Target, a DUF5953 family protein from Archangiaceae (possibly a single domain of it): MTATSRSLSLVAYAPALTRDDGRPLTIVHGMERAFPGLHLGWMISEEGQRIPLQERDAFVSRERKDGGFPLLRNGDDRFRVTVTGWERPAGTSPGGQAQFEVHANLPLNVGGMAAADVLEAVGEGARAFWGHVDPGGRSTP

Starting nanobody (VHH, 113 residues): EVQLVESGGGVVQPGGSLRLSCVASRINFSFSQMAWYRQTPGNQRDWLATITQSGRTSYADSVKGRFTVSRDNAKNTVYLQMNSLRPEDTALYYCRDNVGDYWGQGTLVTVSS

Predicted starting complex, target first:
Amino acid sequence: MTATSRSLSLVAYAPALTRDDGRPLTIVHGMERAFPGLHLGWMISEEGQRIPLQERDAFVSRERKDGGFPLLRNGDDRFRVTVTGWERPAGTSPGGQAQFEVHANLPLNVGGMAAADVLEAVGEGARAFWGHVDPGGRSTP
Amino acid sequence: EVQLVESGGGVVQPGGSLRLSCVASRINFSFSQMAWYRQTPGNQRDWLATITQSGRTSYADSVKGRFTVSRDNAKNTVYLQMNSLRPEDTALYYCRDNVGDYWGQGTLVTVSS
Repeated sequence: MTATSRSLSLVAYAPALTRDDGRPLTIVHGMERAFPGLHLGWMISEEGQRIPLQERDAFVSRERKDGGFPLLRNGDDRFRVTVTGWERPAGTSPGGQAQFEVHANLPLNVGGMAAADVLEAVGEGARAFWGHVDPGGRSTP
Repeated sequence: EVQLVESGGGVVQPGGSLRLSCVASRINFSFSQMAWYRQTPGNQRDWLATITQSGRTSYADSVKGRFTVSRDNAKNTVYLQMNSLRPEDTALYYCRDNVGDYWGQGTLVTVSS
């Protein structure tokens, strides 16, 4: 049976990250500010495990795998929020320059205004110049 | 609804090769982190390989050098090429979308002499 939970996915496109770019941390902080109680303090490892981050801000600022930042989430399986980003290579983007793609997903079960505020924080934090929002689906546990 | 459907399992002799496929529907596949797992009776699912949204791959030590994960975003498909198969590779093989936490039904691989 399909769950009644709804979600939204945002894909945002922005200029590629530079070496000392603060935008990944700005995105994370912006999301948390936009929704009080949200804490993006875990990552999803390449082994698919939820790993708590001891020094989350430092980790997000330091990690640049794929020209981006790690796949982060909050700790609540009933209200799952995720965010990640990576470099989109030159030649596959408008203008021929590498770009930073940011992906965020969050549930709508707490109200559309709160979801919109979080998504706006992602776009502003990334300094996105283009993006789209799509309905998401998920299986319930 | 989201569906992940594995195929390509079968019976093979030791040293043989198989290529598994996992076709995804109704997810934003190009933005998913896809992974392969396997499970034997009475045990937890073991992680085998992951391919990230950008195409970077990682492998469990037990399969490194023998298994290769790849993806074709145009076909919403992730693959697992398995070479030099051993009897201990006998298992039910699953694909997973690590972002959405969706699993397939599994495809059985049997390696026996």

The site lay across the target's strands and adjoining loops. In the starting model, Phe31 of the nanobody's CDR1 rested against target Val11 and His103. CDR2 met target Trp86 and the acidic loop residues Glu46 and Asp66, while framework Tyr37 and Trp47 hydrogen-bonded to the backbone of target Glu47 and Glu46, respectively. CDR3 reached target Gly48, Leu71 and Arg80. Residues are numbered sequentially along each chain, without an antibody numbering scheme.

All structures and binding changes described here were predicted by a computational model, and none was measured. Each mutant was made from, and compared with, the best design up to that point, termed the baseline.

## Mutant 1: N28S

The CDR1 mutation N28S left predicted binding essentially unchanged. Asn28 had made no persistent contact with the target, and the smaller serine only grazed target Asp134. In CDR3, a backbone hydrogen bond to target Arg80 passed from Gly100 to Asn98, and Arg96 and Asp101 came closer to that arginine. Exchanging small polar residues at the edge of the interface appeared to matter little, and the starting design remained the baseline.

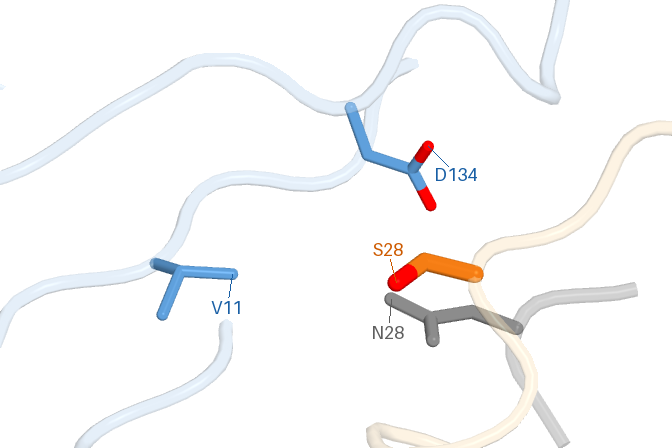
N28S near target Val11 and Asp134, with the old side chain in gray, the new one in orange and target residues in blue. Dashes in these pictures mark polar contacts in a single prediction; some don't hold up in repeat predictions, and the text doesn't count them.

## Mutant 2: S54P

Predicted affinity rose with S54P, in CDR2. Ser54 had hydrogen-bonded to target Asp66 and lain against both Asp66 and Trp86. Proline gave up the hydrogen bond but stayed in contact with both residues. Its nonpolar ring may have suited the tryptophan better, and its restricted backbone may have steadied the loop. Elsewhere, binder Arg26 met target Arg138, and binder Gly100 lost its bond to target Arg80. S54P was carried into the baseline.

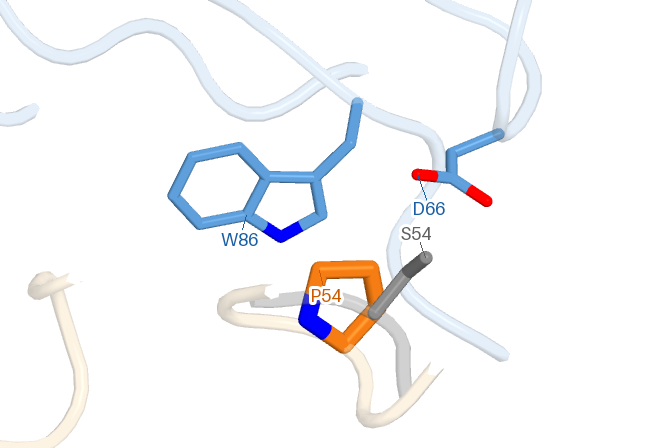
S54P beside target Asp66 and Trp86.

## Mutant 3: T50Y

T50Y, at the start of CDR2, was computed to be strongly unfavorable. Thr50 had sat against target Glu46 and hydrogen-bonded to its backbone. Tyrosine still touched Glu46, but bonded to the side chain instead. Binder Trp47, Arg56 and Ser58 also gathered around this glutamate, so an aromatic ring was probably too bulky for the space. Thr50 was retained.

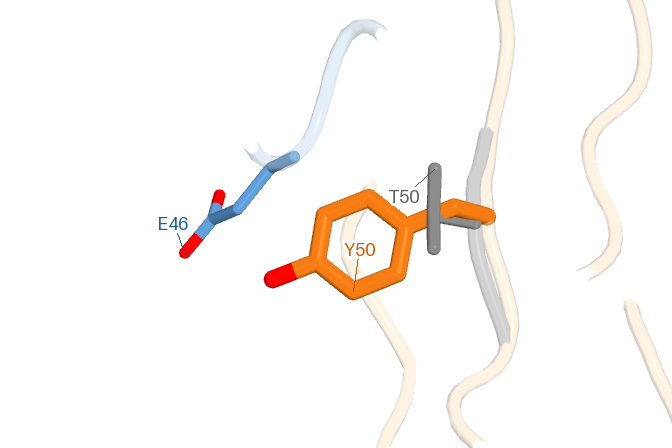
T50Y next to target Glu46.

## Mutant 4: V99S

With V99S in CDR3, predicted binding was reduced. Val99 had made a hydrophobic contact with target Leu71, whereas serine only brushed Leu71, Arg80 and Thr82. The contact between binder Arg26 and target Arg138 also disappeared. A small polar side chain was presumably a poor substitute for valine's methyl groups against the leucine, and the mutation was dropped.

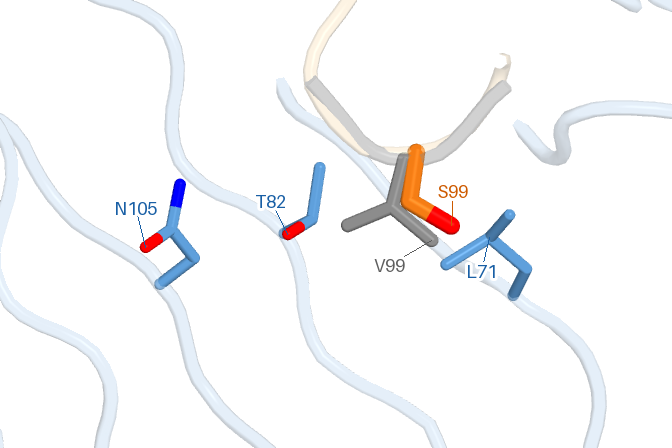
V99S with target Leu71, Thr82 and Asn105.

## Mutant 5: D101K

The charge reversal D101K, in CDR3, lowered predicted affinity. Asp101 had been in marginal contact with target Arg80. Lysine formed a salt bridge with target Asp77, but it also lay against Arg80 and brought its positive charge close to both that residue and target Arg73. Repulsion from the arginines probably outweighed the new salt bridge, and the baseline kept its aspartate.

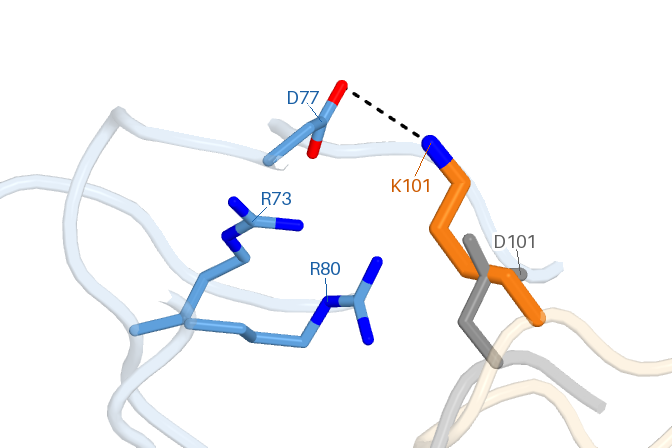
D101K among target Arg73, Asp77 and Arg80.

## Mutant 6: P54Y

Predicted affinity fell when the CDR2 proline was replaced in P54Y. Tyrosine preserved the contacts with target Asp66 and Trp86 and added a hydrogen bond to Asp66. Serine and tyrosine had thus each offered this bond, and each fared worse than proline. This suggested that a compact ring or a constrained backbone counted for more here than a hydroxyl group. Pro54 stayed in place.

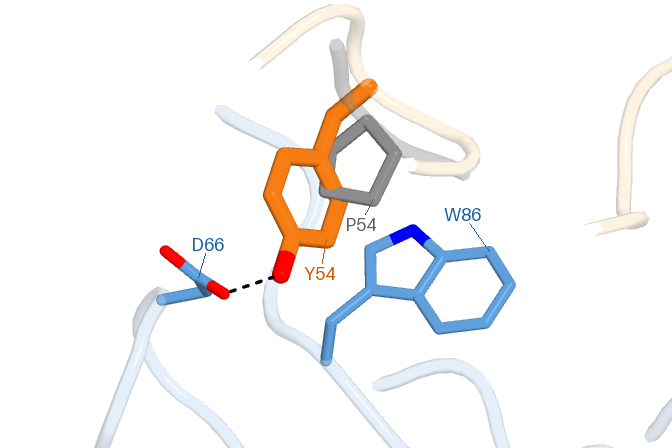
P54Y alongside target Asp66 and Trp86.

## Mutant 7: R96P

R96P, at the base of CDR3, caused a large drop in predicted affinity. Arg96 had hydrogen-bonded to the backbone of target Gly48, and proline had no lasting contact with the target. CDR1 also readjusted: Phe31 left target Val11 and gained Asn105, while Gln33 bonded to the backbone of target Ser45. The penalty could have come from the lost arginine bond, from proline distorting the strand that leads into CDR3, or from both. The mutation was not kept.

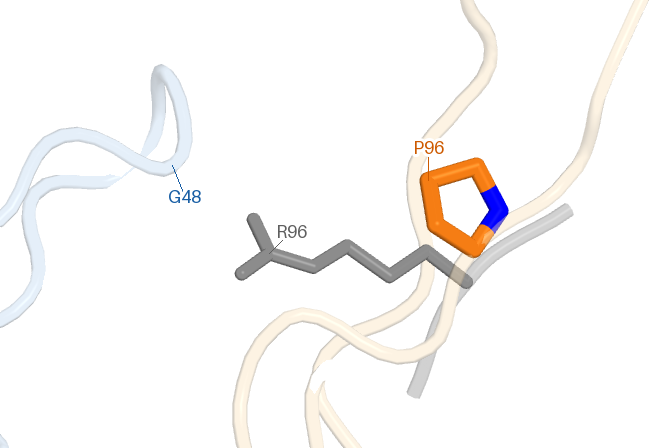
R96P opposite target Gly48.

## Mutant 8: T50N

The CDR2 mutation T50N was computed to be unfavorable. Asparagine remained against target Glu46 but did not reproduce threonine's hydrogen bond to its backbone. Recovery of the bond between binder Gly100 and target Arg80 did not compensate. A polar side chain of similar size was apparently not enough, perhaps because threonine's branched shape placed its hydroxyl more precisely. The baseline was left as it was.

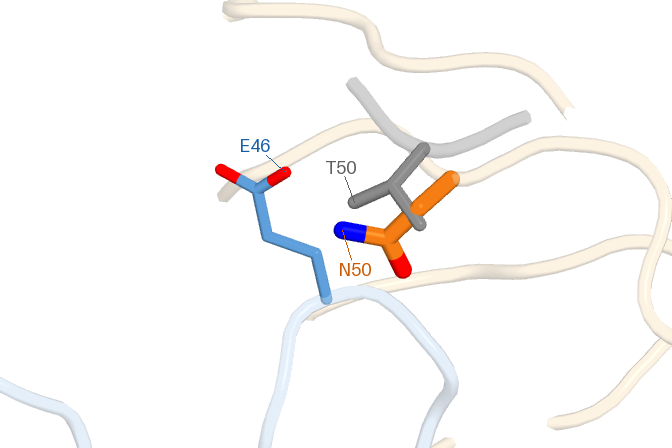
T50N against target Glu46.

## Mutant 9: Q53P

Q53P, also in CDR2, was computed to be roughly neutral. Proline lay against target Trp86 as glutamine had, and binder Gly100 regained its backbone bond to target Arg80. The contact with the tryptophan therefore did not seem to need the glutamine amide, and a further proline in this loop offered no clear advantage. Gln53 was retained.

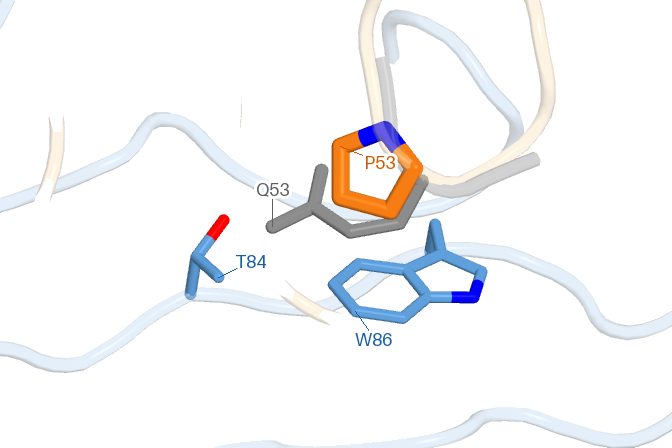
Q53P near target Thr84 and Trp86.

## Mutant 10: V99Y

Predicted binding was reduced by V99Y in CDR3. Tyrosine kept valine's contact with target Leu71, extended to target Thr82 and Asn105, and hydrogen-bonded to Thr82. These added contacts did not account for the decline. Since serine had also done worse, the position may have preferred a nonpolar side chain of moderate size, and valine stayed in the baseline.

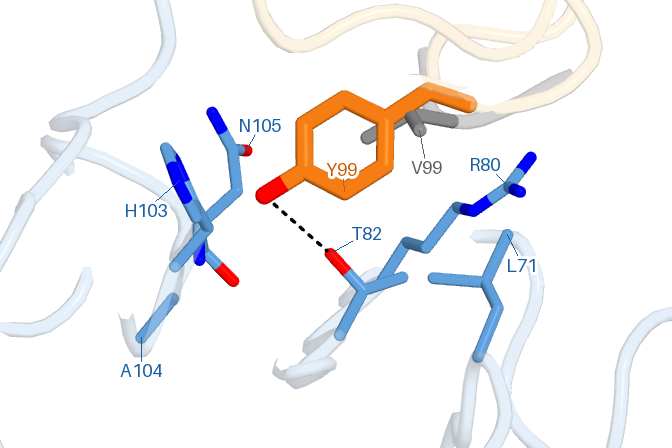
V99Y with target Leu71, Arg80, Thr82, His103, Ala104 and Asn105.

## Mutant 11: T50H

For T50H in CDR2, predicted affinity fell sharply. Like threonine, histidine touched target Glu46 and hydrogen-bonded to its backbone, but the nanobody settled into a different position on the target. The bond alone was evidently insufficient. Both aromatic replacements had cost more than asparagine, consistent with a tight space that threonine filled well. The mutation was discarded.

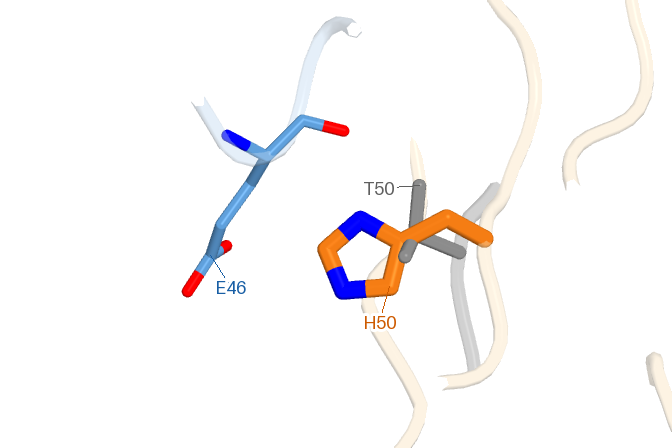
T50H beside target Glu46.

## Mutant 12: Y102Q

Predicted binding was about the same after Y102Q, at the end of CDR3. Tyr102 had only skimmed target Ser5 and Gly137, and glutamine made no consistent contact. Binder Gln33 gained a contact with target Leu71 and binder Gly100 a bond to target Arg80, while binder Arg26 parted from target Arg138. The aromatic ring seemed to contribute little in this background, and the baseline did not change.

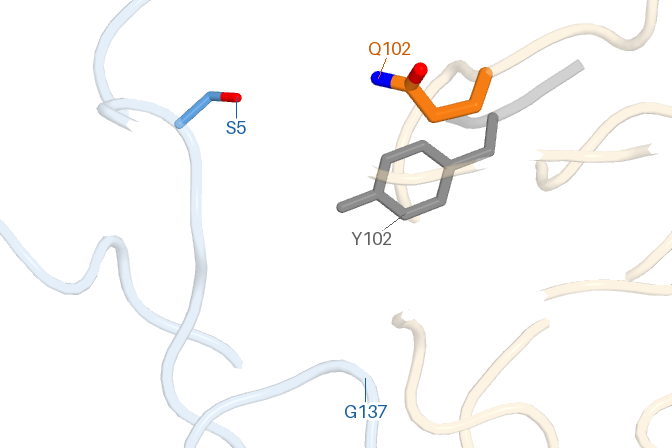
Y102Q near target Ser5 and Gly137.

## Mutant 13: N98D

The CDR3 mutation N98D had no appreciable effect on predicted affinity. Asn98 had lightly touched target Ile44, Ser45, Glu46 and Gly48, and aspartate did the same apart from Glu46. Binder Gln33 gained a bond to the backbone of target Ser45, and the contact of binder Arg26 with target Arg138 was lost. The side chain was probably too loosely engaged for the added charge to matter. Asn98 was kept.

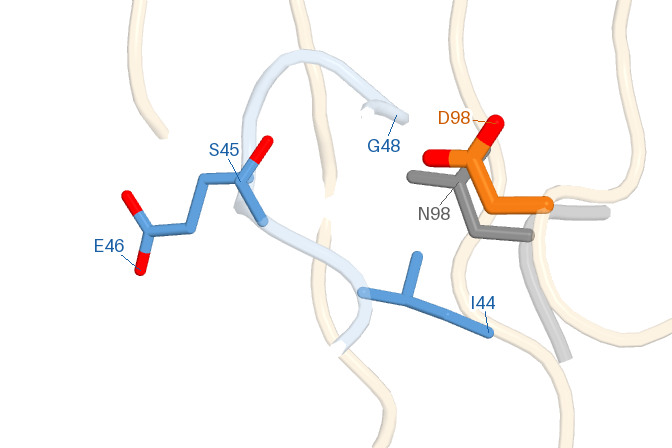
N98D with target Ile44, Ser45, Glu46 and Gly48.

## Mutant 14: S32R

Predicted binding was improved by S32R in CDR1. Ser32 had not engaged the target in any sustained way, whereas the longer arginine just reached target Ser7 and Asn105. New contacts also appeared between binder Phe31 and target Leu10, binder Gln33 and target Leu71, and binder Arg56 and target Lys65, while binder Arg26 lost target Arg138. Arginine's own contacts were faint, so the gain may partly have reflected closer seating of the surrounding residues. S32R joined S54P in the baseline.

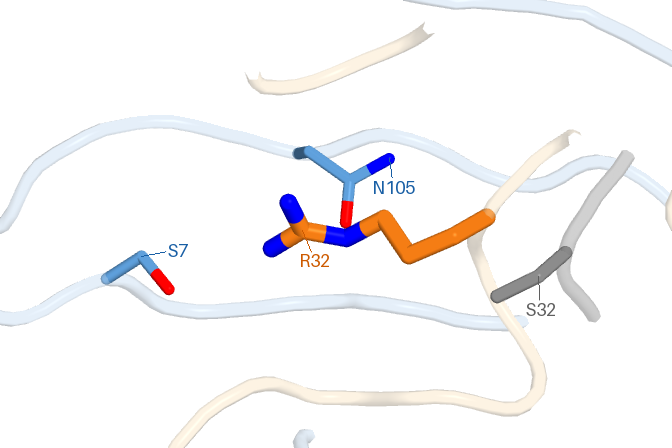
S32R near target Ser7 and Asn105.

## Mutant 15: Q33Y

The neighboring CDR1 mutation, Q33Y, was computed to be highly unfavorable. Gln33 had rested against target Leu71. Tyrosine lost that contact and made only glancing ones with target Asp66, Thr84 and Trp86, and the nanobody moved on the target. Although binder Pro54 gained contact with Asp66, binder Asn28, Phe31 and Val99 separated from target Ser9, Leu10 and Thr82, respectively. The rigid ring probably could not fit where the flexible glutamine had, and Gln33 was retained.

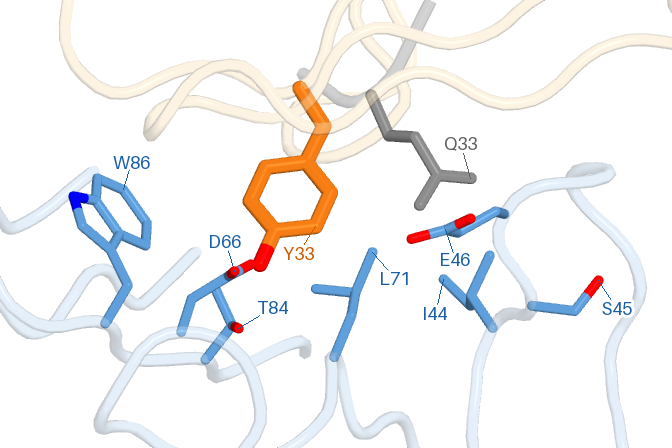
Q33Y with target Ile44, Ser45, Glu46, Asp66, Leu71, Thr84 and Trp86.

## Mutant 16: F31S

With F31S in CDR1, predicted affinity rose. Phe31 had spread across target Ser9, Leu10, Val11, His103 and Asp134. Serine kept only the contact with His103, but added a hydrogen bond to it. Binder Arg32 now hydrogen-bonded to target Ser9 and Asn105, and binder Val2 met target Arg6. Removing the ring may have let CDR1 approach this largely polar surface more closely, allowing the arginine to engage. F31S was adopted, although it was never examined without Arg32.

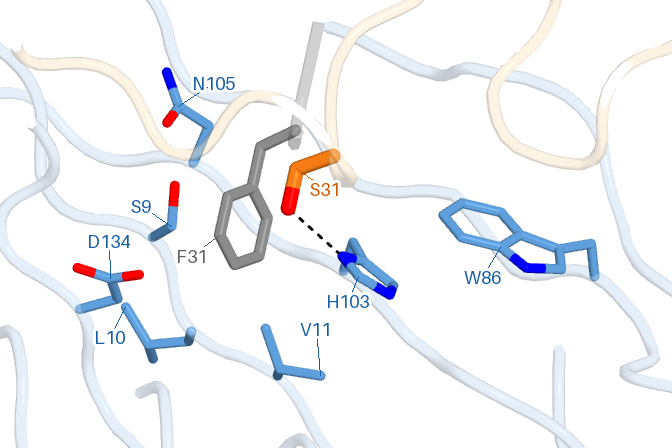
F31S with target Ser9, Leu10, Val11, Trp86, His103, Asn105 and Asp134.

## Final design

The best design combined F31S, S32R and S54P. Its predicted binding was much improved over the start, and its interface was modelled with confidence.

Final sequence: EVQLVESGGGVVQPGGSLRLSCVASRINFSSRQMAWYRQTPGNQRDWLATITQPGRTSYADSVKGRFTVSRDNAKNTVYLQMNSLRPEDTALYYCRDNVGDYWGQGTLVTVSS

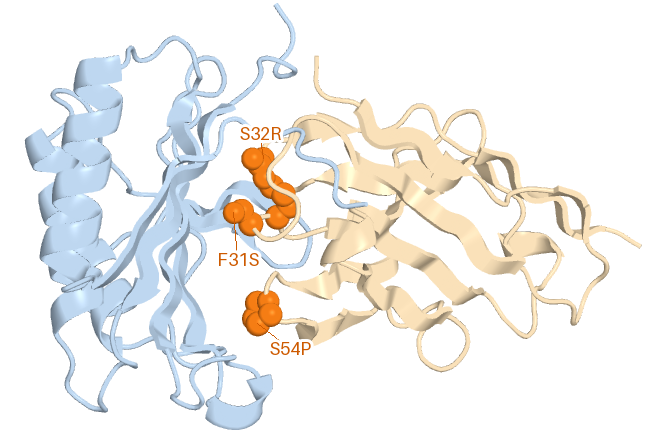
The final complex, with the target in pale blue, the nanobody in pale orange and the side chains that differ from the start as orange spheres.

## What the predictions favored

On the target's polar strand surface, the predictions favored hydrogen-bonding residues in CDR1: a small serine at binder position 31 for target His103, and a long arginine at 32 reaching target Ser7, Ser9 and Asn105. Target Leu71 was best served by the binder's flexible Gln33 and compact, nonpolar Val99. Against target Trp86 and Asp66, proline at binder position 54 was preferred to either hydroxyl-bearing residue tried.

The target loop from Glu46 to Gly48 offered backbone hydrogen bonds, and there the predictions favored keeping binder Thr50 and Arg96. Binder Tyr37, Trp47 and Ser58 also bonded to this loop, and Arg56 formed salt bridges with target Glu46 and Asp66, but these positions were not varied. Near target Arg80, aspartate was preferred to lysine at binder position 101, and it formed a salt bridge with that arginine in the final model. Binder positions 28, 53, 98 and 102 each tolerated the one substitution tried.

The predictions argued against aromatic bulk at binder positions 31, 33, 50, 54 and 99, most strongly at 33 and 50. They also disfavored asparagine at 50, proline at 96, serine at 99, and a positive charge at 101 facing target Arg73 and Arg80.